A minibinder for the alkaline-shock protein of Alicyclobacillaceae

The target is the alkaline-shock protein from Alicyclobacillaceae: MATTITSEFGKITIADDVIATAAGMAALDCYGLAGMAPRRAMRDGISTLLNRENPGRGVDVRSTGEGLTVDLSIVVSYGTRIPEVAANLREKVSYTLREIFGIETERINISVQGVKVLGDR

The starting binder is: SSEAEKFMLKARRAFKRLQRIVRDLMSLLRAIKKEPEGGKVLDEFERKGINPWEIELFPDMDMKVVISPKLPKDIRELLEAII

Computed backbone of the complex, before any changes:
Amino acid sequence: MATTITSEFGKITIADDVIATAAGMAALDCYGLAGMAPRRAMRDGISTLLNRENPGRGVDVRSTGEGLTVDLSIVVSYGTRIPEVAANLREKVSYTLREIFGIETERINISVQGVKVLGDR
Amino acid sequence: SSEAEKFMLKARRAFKRLQRIVRDLMSLLRAIKKEPEGGKVLDEFERKGINPWEIELFPDMDMKVVISPKLPKDIRELLEAII
Repeated sequence: MATTITSEFGKITIADDVIATAAGMAALDCYGLAGMAPRRAMRDGISTLLNRENPGRGVDVRSTGEGLTVDLSIVVSYGTRIPEVAANLREKVSYTLREIFGIETERINISVQGVKVLGDR
Repeated sequence: SSEAEKFMLKARRAFKRLQRIVRDLMSLLRAIKKEPEGGKVLDEFERKGINPWEIELFPDMDMKVVISPKLPKDIRELLEAII
């Protein structure tokens, strides 16, 4: 799927994977985040961290006529305040997409898949 | 961090190039629209909902710029020359 921007005399199509990768990398910079998690439903409740080179796989991007929705699947670090982590994450991702692509996000949804104890491999 | 920095730099460069190309295409098409023959063509495109240009940005930051093959050859060649 792709995000389409209408312009004078033409249109611009950006692959959702481009947007998802940028969002995932911005998210990894946020305090309290252990990493990104797979977007799919859990198998047996097991949460896995994505490779840090492919954080965009924890991100879904949906474009509607109303705007852009970004879904983030994350694992938080033990001992962090989840609402605070979520607020910072929304701000960082929204800022990054605006700064790089000039894209306004209508909604950023955050799914906390698990908690990681500090110092685990 | 090195992977993220490299991706973000590549993305910024790609989008900067995209903005330049769009600006140049729009400027040239606005000038073409002011000429009698070009204006007639572009009014027809607008009426039919046909885009004179389309740009696609791929996950590897590769960019595909397509000038509509339905444009007259002289107009199409002018647009392609500024890409």

All structures and outcomes described here are computed predictions, and none is a measurement.

Round 1 tries A11K, after which the binder is predicted to bind more tightly. In the binder's first helix, Ala11 only grazes target Ile100 and Phe101, whereas the longer lysine lies against target Thr21 and Met25. Nearby contacts shift too: binder Phe15 gains target Ala22 and binder Leu18 gains target Phe101, while binder Phe7 leaves target Thr21 and Ala22. The benefit may therefore lie partly in how the helix settles. This variant becomes the incumbent, the design on which further substitutions are made.

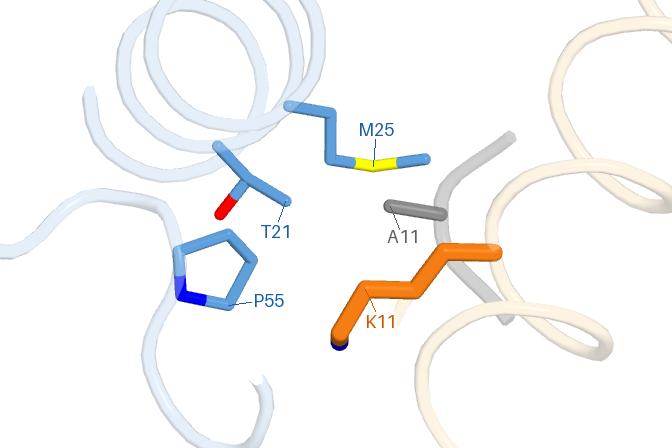
A11K near target Thr21, Met25 and Pro55, with the old binder laid onto the new pose (old side chain gray, new orange, target residues blue). Dashes in these pictures mark polar contacts in a single prediction; the description keeps to bonds found in a majority of the models.

In round 2, introducing F7Y/F15L/M26V/L57Y brings a steep decline in predicted binding. Binder Phe15 spans target Val18, Ala22, Met25, Ile100 and Phe101, but leucine reaches only Ile100 and Phe101. Binder Tyr57 keeps its backbone hydrogen bonds yet loses the leucine's contact with target Val18 and Phe101. Poorer coverage of this hydrophobic patch is a plausible cause, although no substitution is isolated.

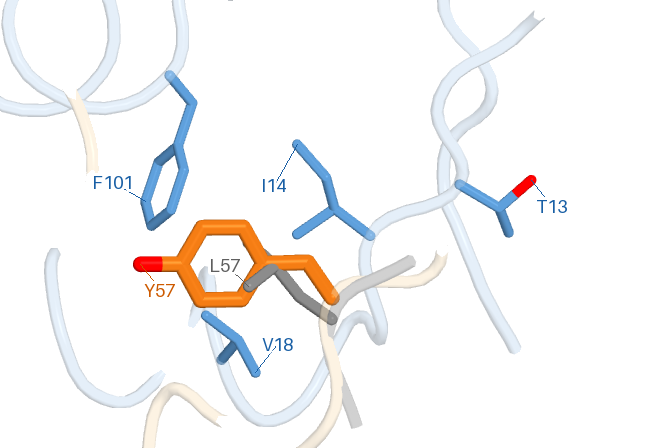
L57Y with target Thr13, Ile14, Val18 and Phe101.

Round 3 concerns Q19P, and its predicted consequence for complex formation is essentially none. Binder Gln19 hydrogen-bonds to the backbone of target Glu99 and rests on target Ile100. Proline keeps only the Ile100 contact, which suggests that the hydrogen bond is dispensable. The incumbent stays.

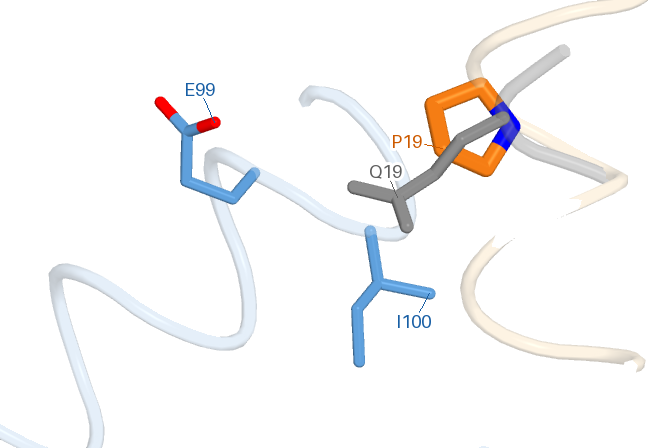
Q19P with target Glu99 and Ile100.

After S1G/F15M/L18D/E54R in round 4, the binder is expected to bind far more loosely. No reliable complex emerges, so only the old contacts offer guidance. Aspartate puts a charge where binder Leu18 meets target Phe101, arginine brings a like charge toward target Lys11, and methionine removes the ring of binder Phe15. Any of these could contribute.

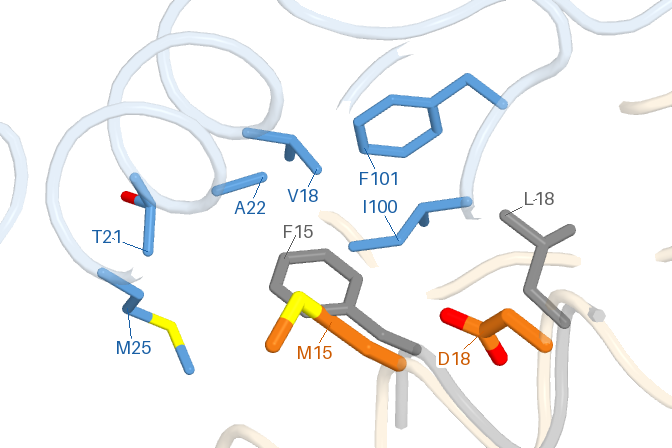
F15M/L18D laid onto the incumbent's pose, with target Val18, Thr21, Ala22, Met25, Ile100 and Phe101.

Round 5 introduces F15M/L18I/N51S/F58E, and the result is a decline in modelled binding. Binder Met15 retains target Ala22, Met25 and Ile100 but misses Val18 and Phe101, while binder Ile18 still reaches that phenylalanine. Binder Ser51 largely gives up the asparagine's contact with target Gly10. A flexible chain may cover the patch less well than a broad ring, but the blame cannot be apportioned.

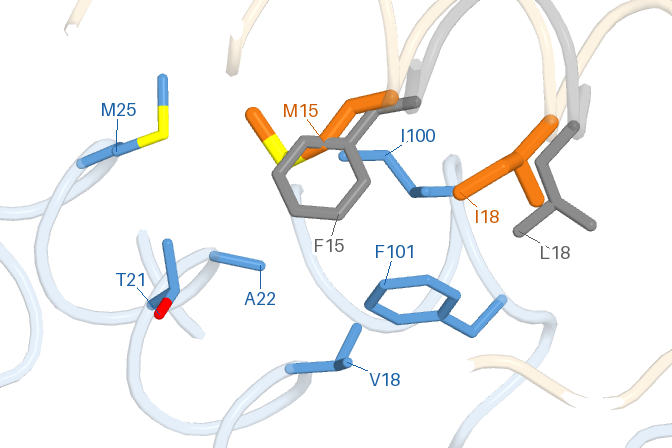
F15M/L18I with target Val18, Thr21, Ala22, Met25, Ile100 and Phe101.

For F7Y/L29M/P52D/I55K, in round 6, the computed consequence is a large loss, with no trustworthy placement of the binder. In the incumbent, binder Leu29 and Pro52 lie against target Phe9, and binder Ile55 covers target Ile12 while pairing with the target's strand. Charges at positions 52 and 55 probably suit these nonpolar contacts poorly.

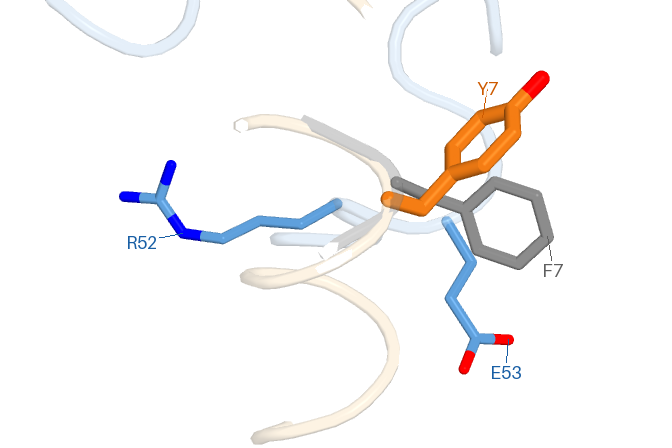
F7Y laid onto the incumbent's pose, with target Arg52 and Glu53.

After A4V/L18I/L42M/E54K in round 7, the binder is predicted to hold more loosely. Binder Val4 loses the alanine's contacts with target Arg52 and Glu53, and binder Ile18 scarcely reaches target Phe101. Binder Lys54 sits close to target Lys11, where repulsion is likely. Binder Met42 gains a contact with target Phe9, apparently too little to compensate.

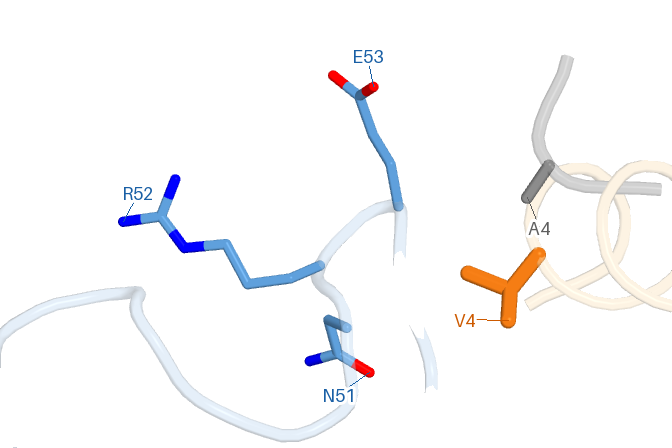
A4V with target Asn51, Arg52 and Glu53.

Introducing R12V/L42I/N51Q/L57W in round 8 gives a decline in expected binding. Valine removes the like-charge approach of binder Arg12 to target Arg52, but also its contact with target Met25. Binder Ile42 meets target Phe9, and binder Gln51 hydrogen-bonds to the backbone of target Gly10. The bulky binder Trp57 loses target Ile14. These mixed changes point to no single cause.

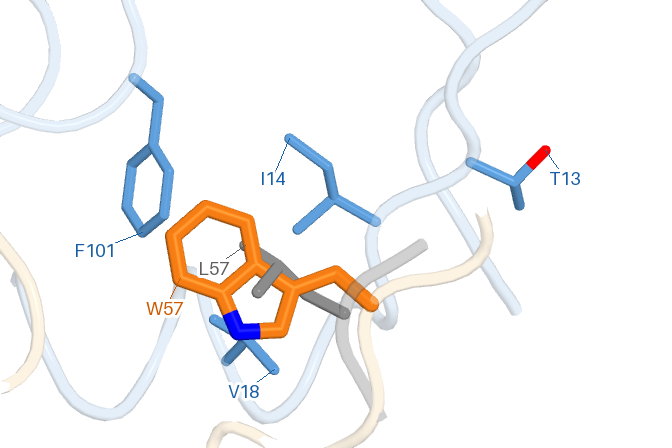
L57W with target Thr13, Ile14, Val18 and Phe101.

Round 9 takes P59V alone, and the predicted effect on complex formation is a large loss. Binder Pro59 rests on target Ala15, in the loop just beyond the binder's pairing strand, and the valine variant cannot be placed with confidence. Since both side chains are nonpolar, the proline's restraint on the backbone is probably what matters.

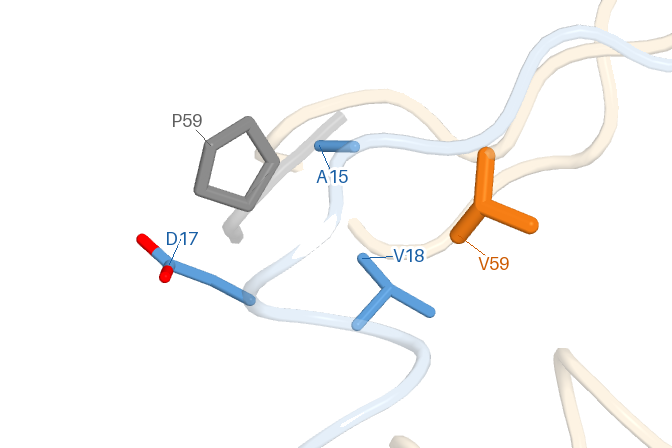
P59V laid onto the incumbent's pose, with target Ala15, Asp17 and Val18.

After F58L in round 10, the modelled binder binds more loosely. Both side chains merely brush target Ala15 and Val18, so the contacts do not explain the result.

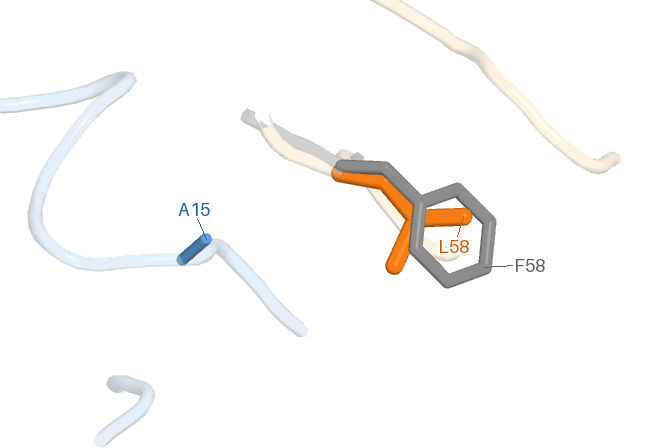
F58L with target Ala15.

Round 11 introduces E56Y, and what follows is no real shift in predicted binding. On the binder's strand, Glu56 hardly touches target Thr13, whereas tyrosine lies against it. The added contact seems to be worth little, and the substitution is not kept.

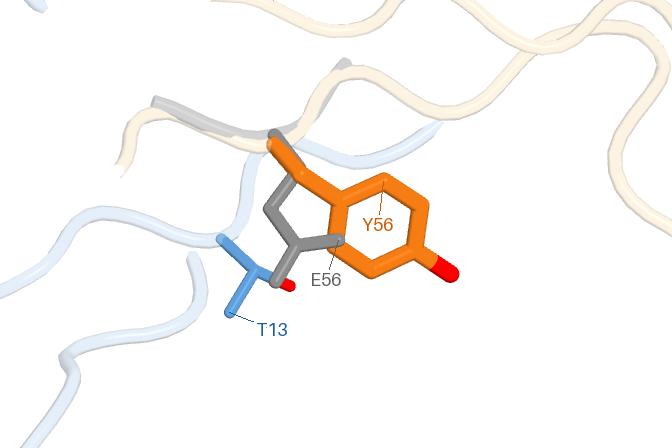
E56Y with target Thr13.

For W53N, in round 12, the computed consequence is a large loss. Binder Trp53 stretches across target Ser7 and the segment from Phe9 to Ile12, with hydrogen bonds to the backbone of target Glu8, Phe9 and Lys11. The asparagine variant yields no dependable complex. A small polar side chain presumably cannot supply the surface that supports this end of the strand pairing.

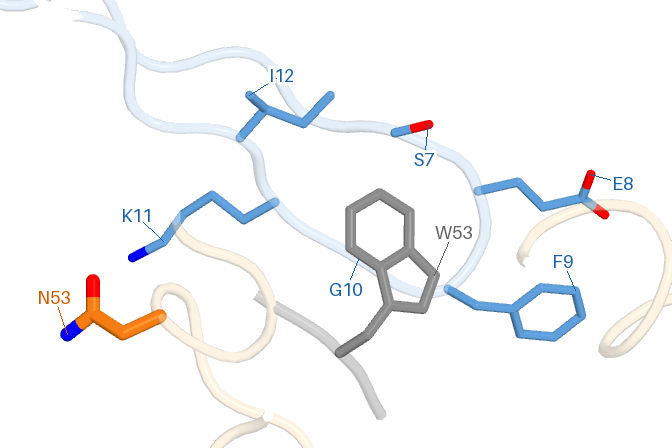
W53N laid onto the incumbent's pose, with target Ser7 through Ile12.

After Q19N in round 13, the binder is expected to bind less tightly. The shorter amide loses the hydrogen bond to target Glu99 and almost all contact with target Ile100. Proline gives up the same bond without penalty while still touching Ile100, so the lost nonpolar contact is the likelier explanation.

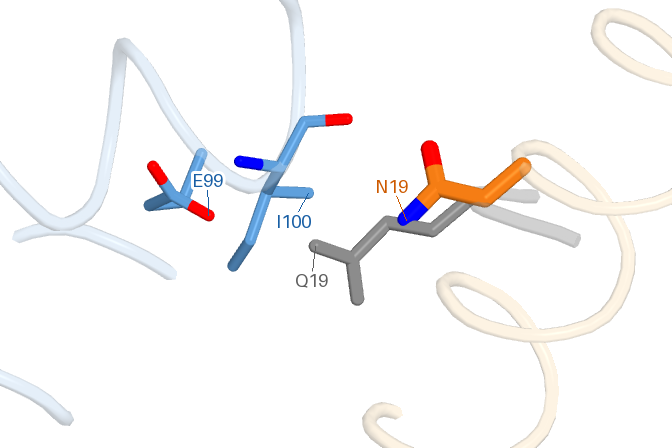
Q19N with target Glu99 and Ile100.

Introducing R12E/Q19P/P52V/W53F in round 14 gives an improvement in predicted binding. Binder Val52, which has the backbone NH that proline lacks, forms a backbone hydrogen bond with target Phe9. Binder Phe53 loses the tryptophan's bonds to target Glu8 and Phe9, but still covers target Phe9 and Gly10 and pairs with target Lys11. Binder Glu12 makes no steady contact, though it ends the like-charge approach to target Arg52, and binder Pro19 stays on target Ile100. Meanwhile binder Lys11 leaves target Met25 and bonds to the backbone of target Glu53. The altered pairing and the charge relief may both help, but neither is tested alone. All four substitutions pass into the new incumbent.

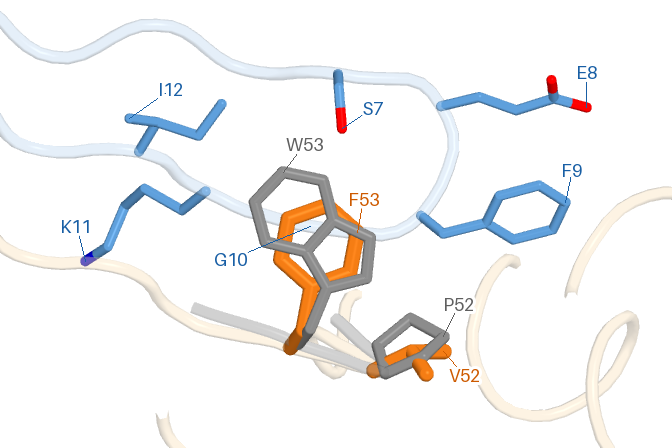
P52V/W53F with target Ser7 through Ile12.

Round 15 combines F15M/R30M/N51Y/E54F, and the modelled consequence is a large loss, with no credible binding arrangement. The set removes the ring of binder Phe15 and the salt bridge from binder Arg30 to target Glu8, and it puts bulky rings at positions next to target Gly10 and Lys11. The result fits the other replacements of Phe15, though each comes with further changes.

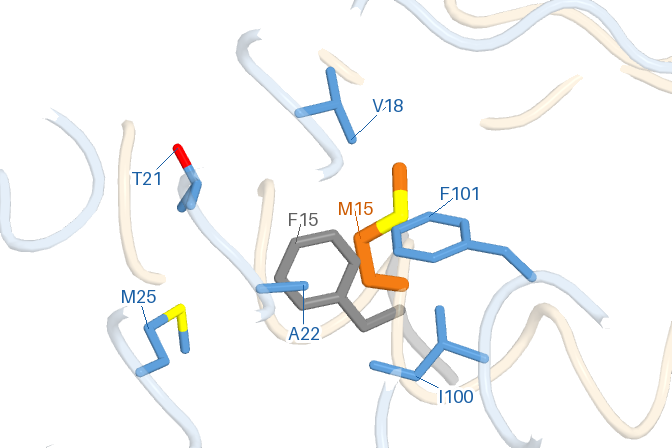
F15M laid onto the incumbent's pose, with target Val18, Thr21, Ala22, Met25, Ile100 and Phe101.

After K11A in round 16, the binder is predicted to bind more tightly. Alanine gives up the lysine's hydrogen bond to target Glu53 and only skims target Thr21 and Met25. However, binder Met8 now lies against target Met25 and Pro55, and binder Glu12 also reaches Met25. The contrast with round 1 suggests that the preference depends on context: lysine is useful while it touches Met25, but once it has moved away, a small residue may let its neighbours close in. The substitution is kept.

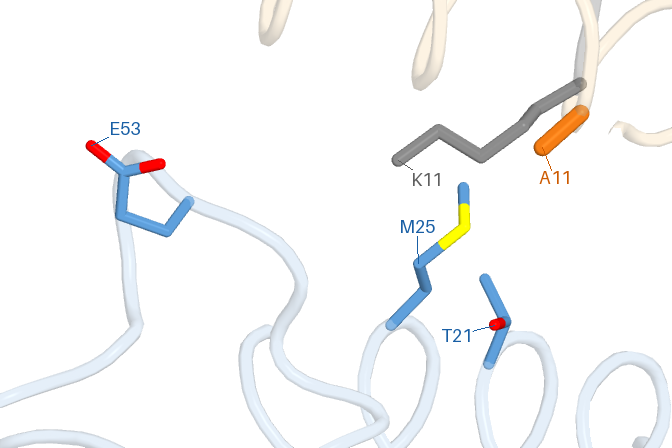
K11A with target Thr21, Met25 and Glu53.

The best design overall is the product of round 16: SSEAEKFMLKAERAFKRLPRIVRDLMSLLRAIKKEPEGGKVLDEFERKGINVFEIELFPDMDMKVVISPKLPKDIRELLEAII

It differs from the start by R12E/Q19P/P52V/W53F. It is predicted to bind far better than the starting binder, and its interface is modelled with confidence.

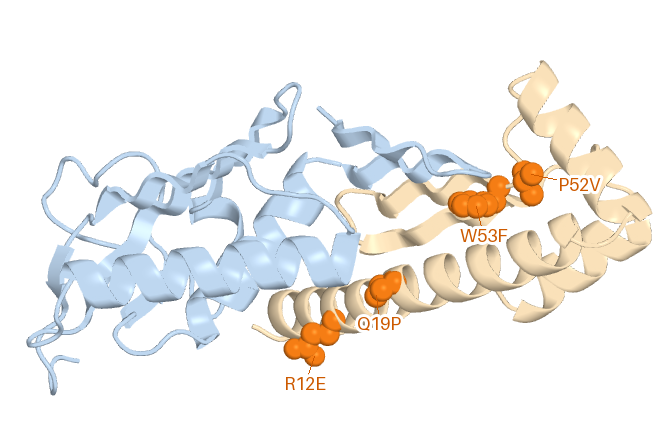
The whole final complex, with the target pale blue, the binder pale orange and the side chains that differ from the start as orange spheres.

The predictions favor a binder that pairs a strand with the target's strand, through backbone hydrogen bonds from binder Val52, Phe53, Ile55 and Leu57 to target Phe9, Lys11, Thr13 and Ala15. The favored designs have nonpolar side chains at binder positions 52, 55 and 57, an aromatic ring at 53 and proline at 59. Phenylalanine is also preferred to leucine at 58, for reasons the contacts do not reveal.

They also favor a helix that covers the target's hydrophobic surface. Binder Phe15 spreads over target Val18, Thr21, Ala22, Met25, Ile100 and Phe101, flanked by binder Met8 on target Met25 and binder Leu18 on target Phe101. Farther along, binder Met26 and Leu29, with Leu42 from the second helix, surround target Phe9, while binder Arg30 and Lys33 form salt bridges with target Glu8. Binder position 19 accepts glutamine or proline better than asparagine, and the choice at position 11 depends on the rest of the design.

The clearest predicted liabilities are asparagine at binder position 53 and valine in place of Pro59. Combined substitutions argue, less directly, against replacing binder Phe15, enlarging binder Leu57, putting charges at binder positions 18, 52 or 55, and setting a positive residue at position 54 beside target Lys11.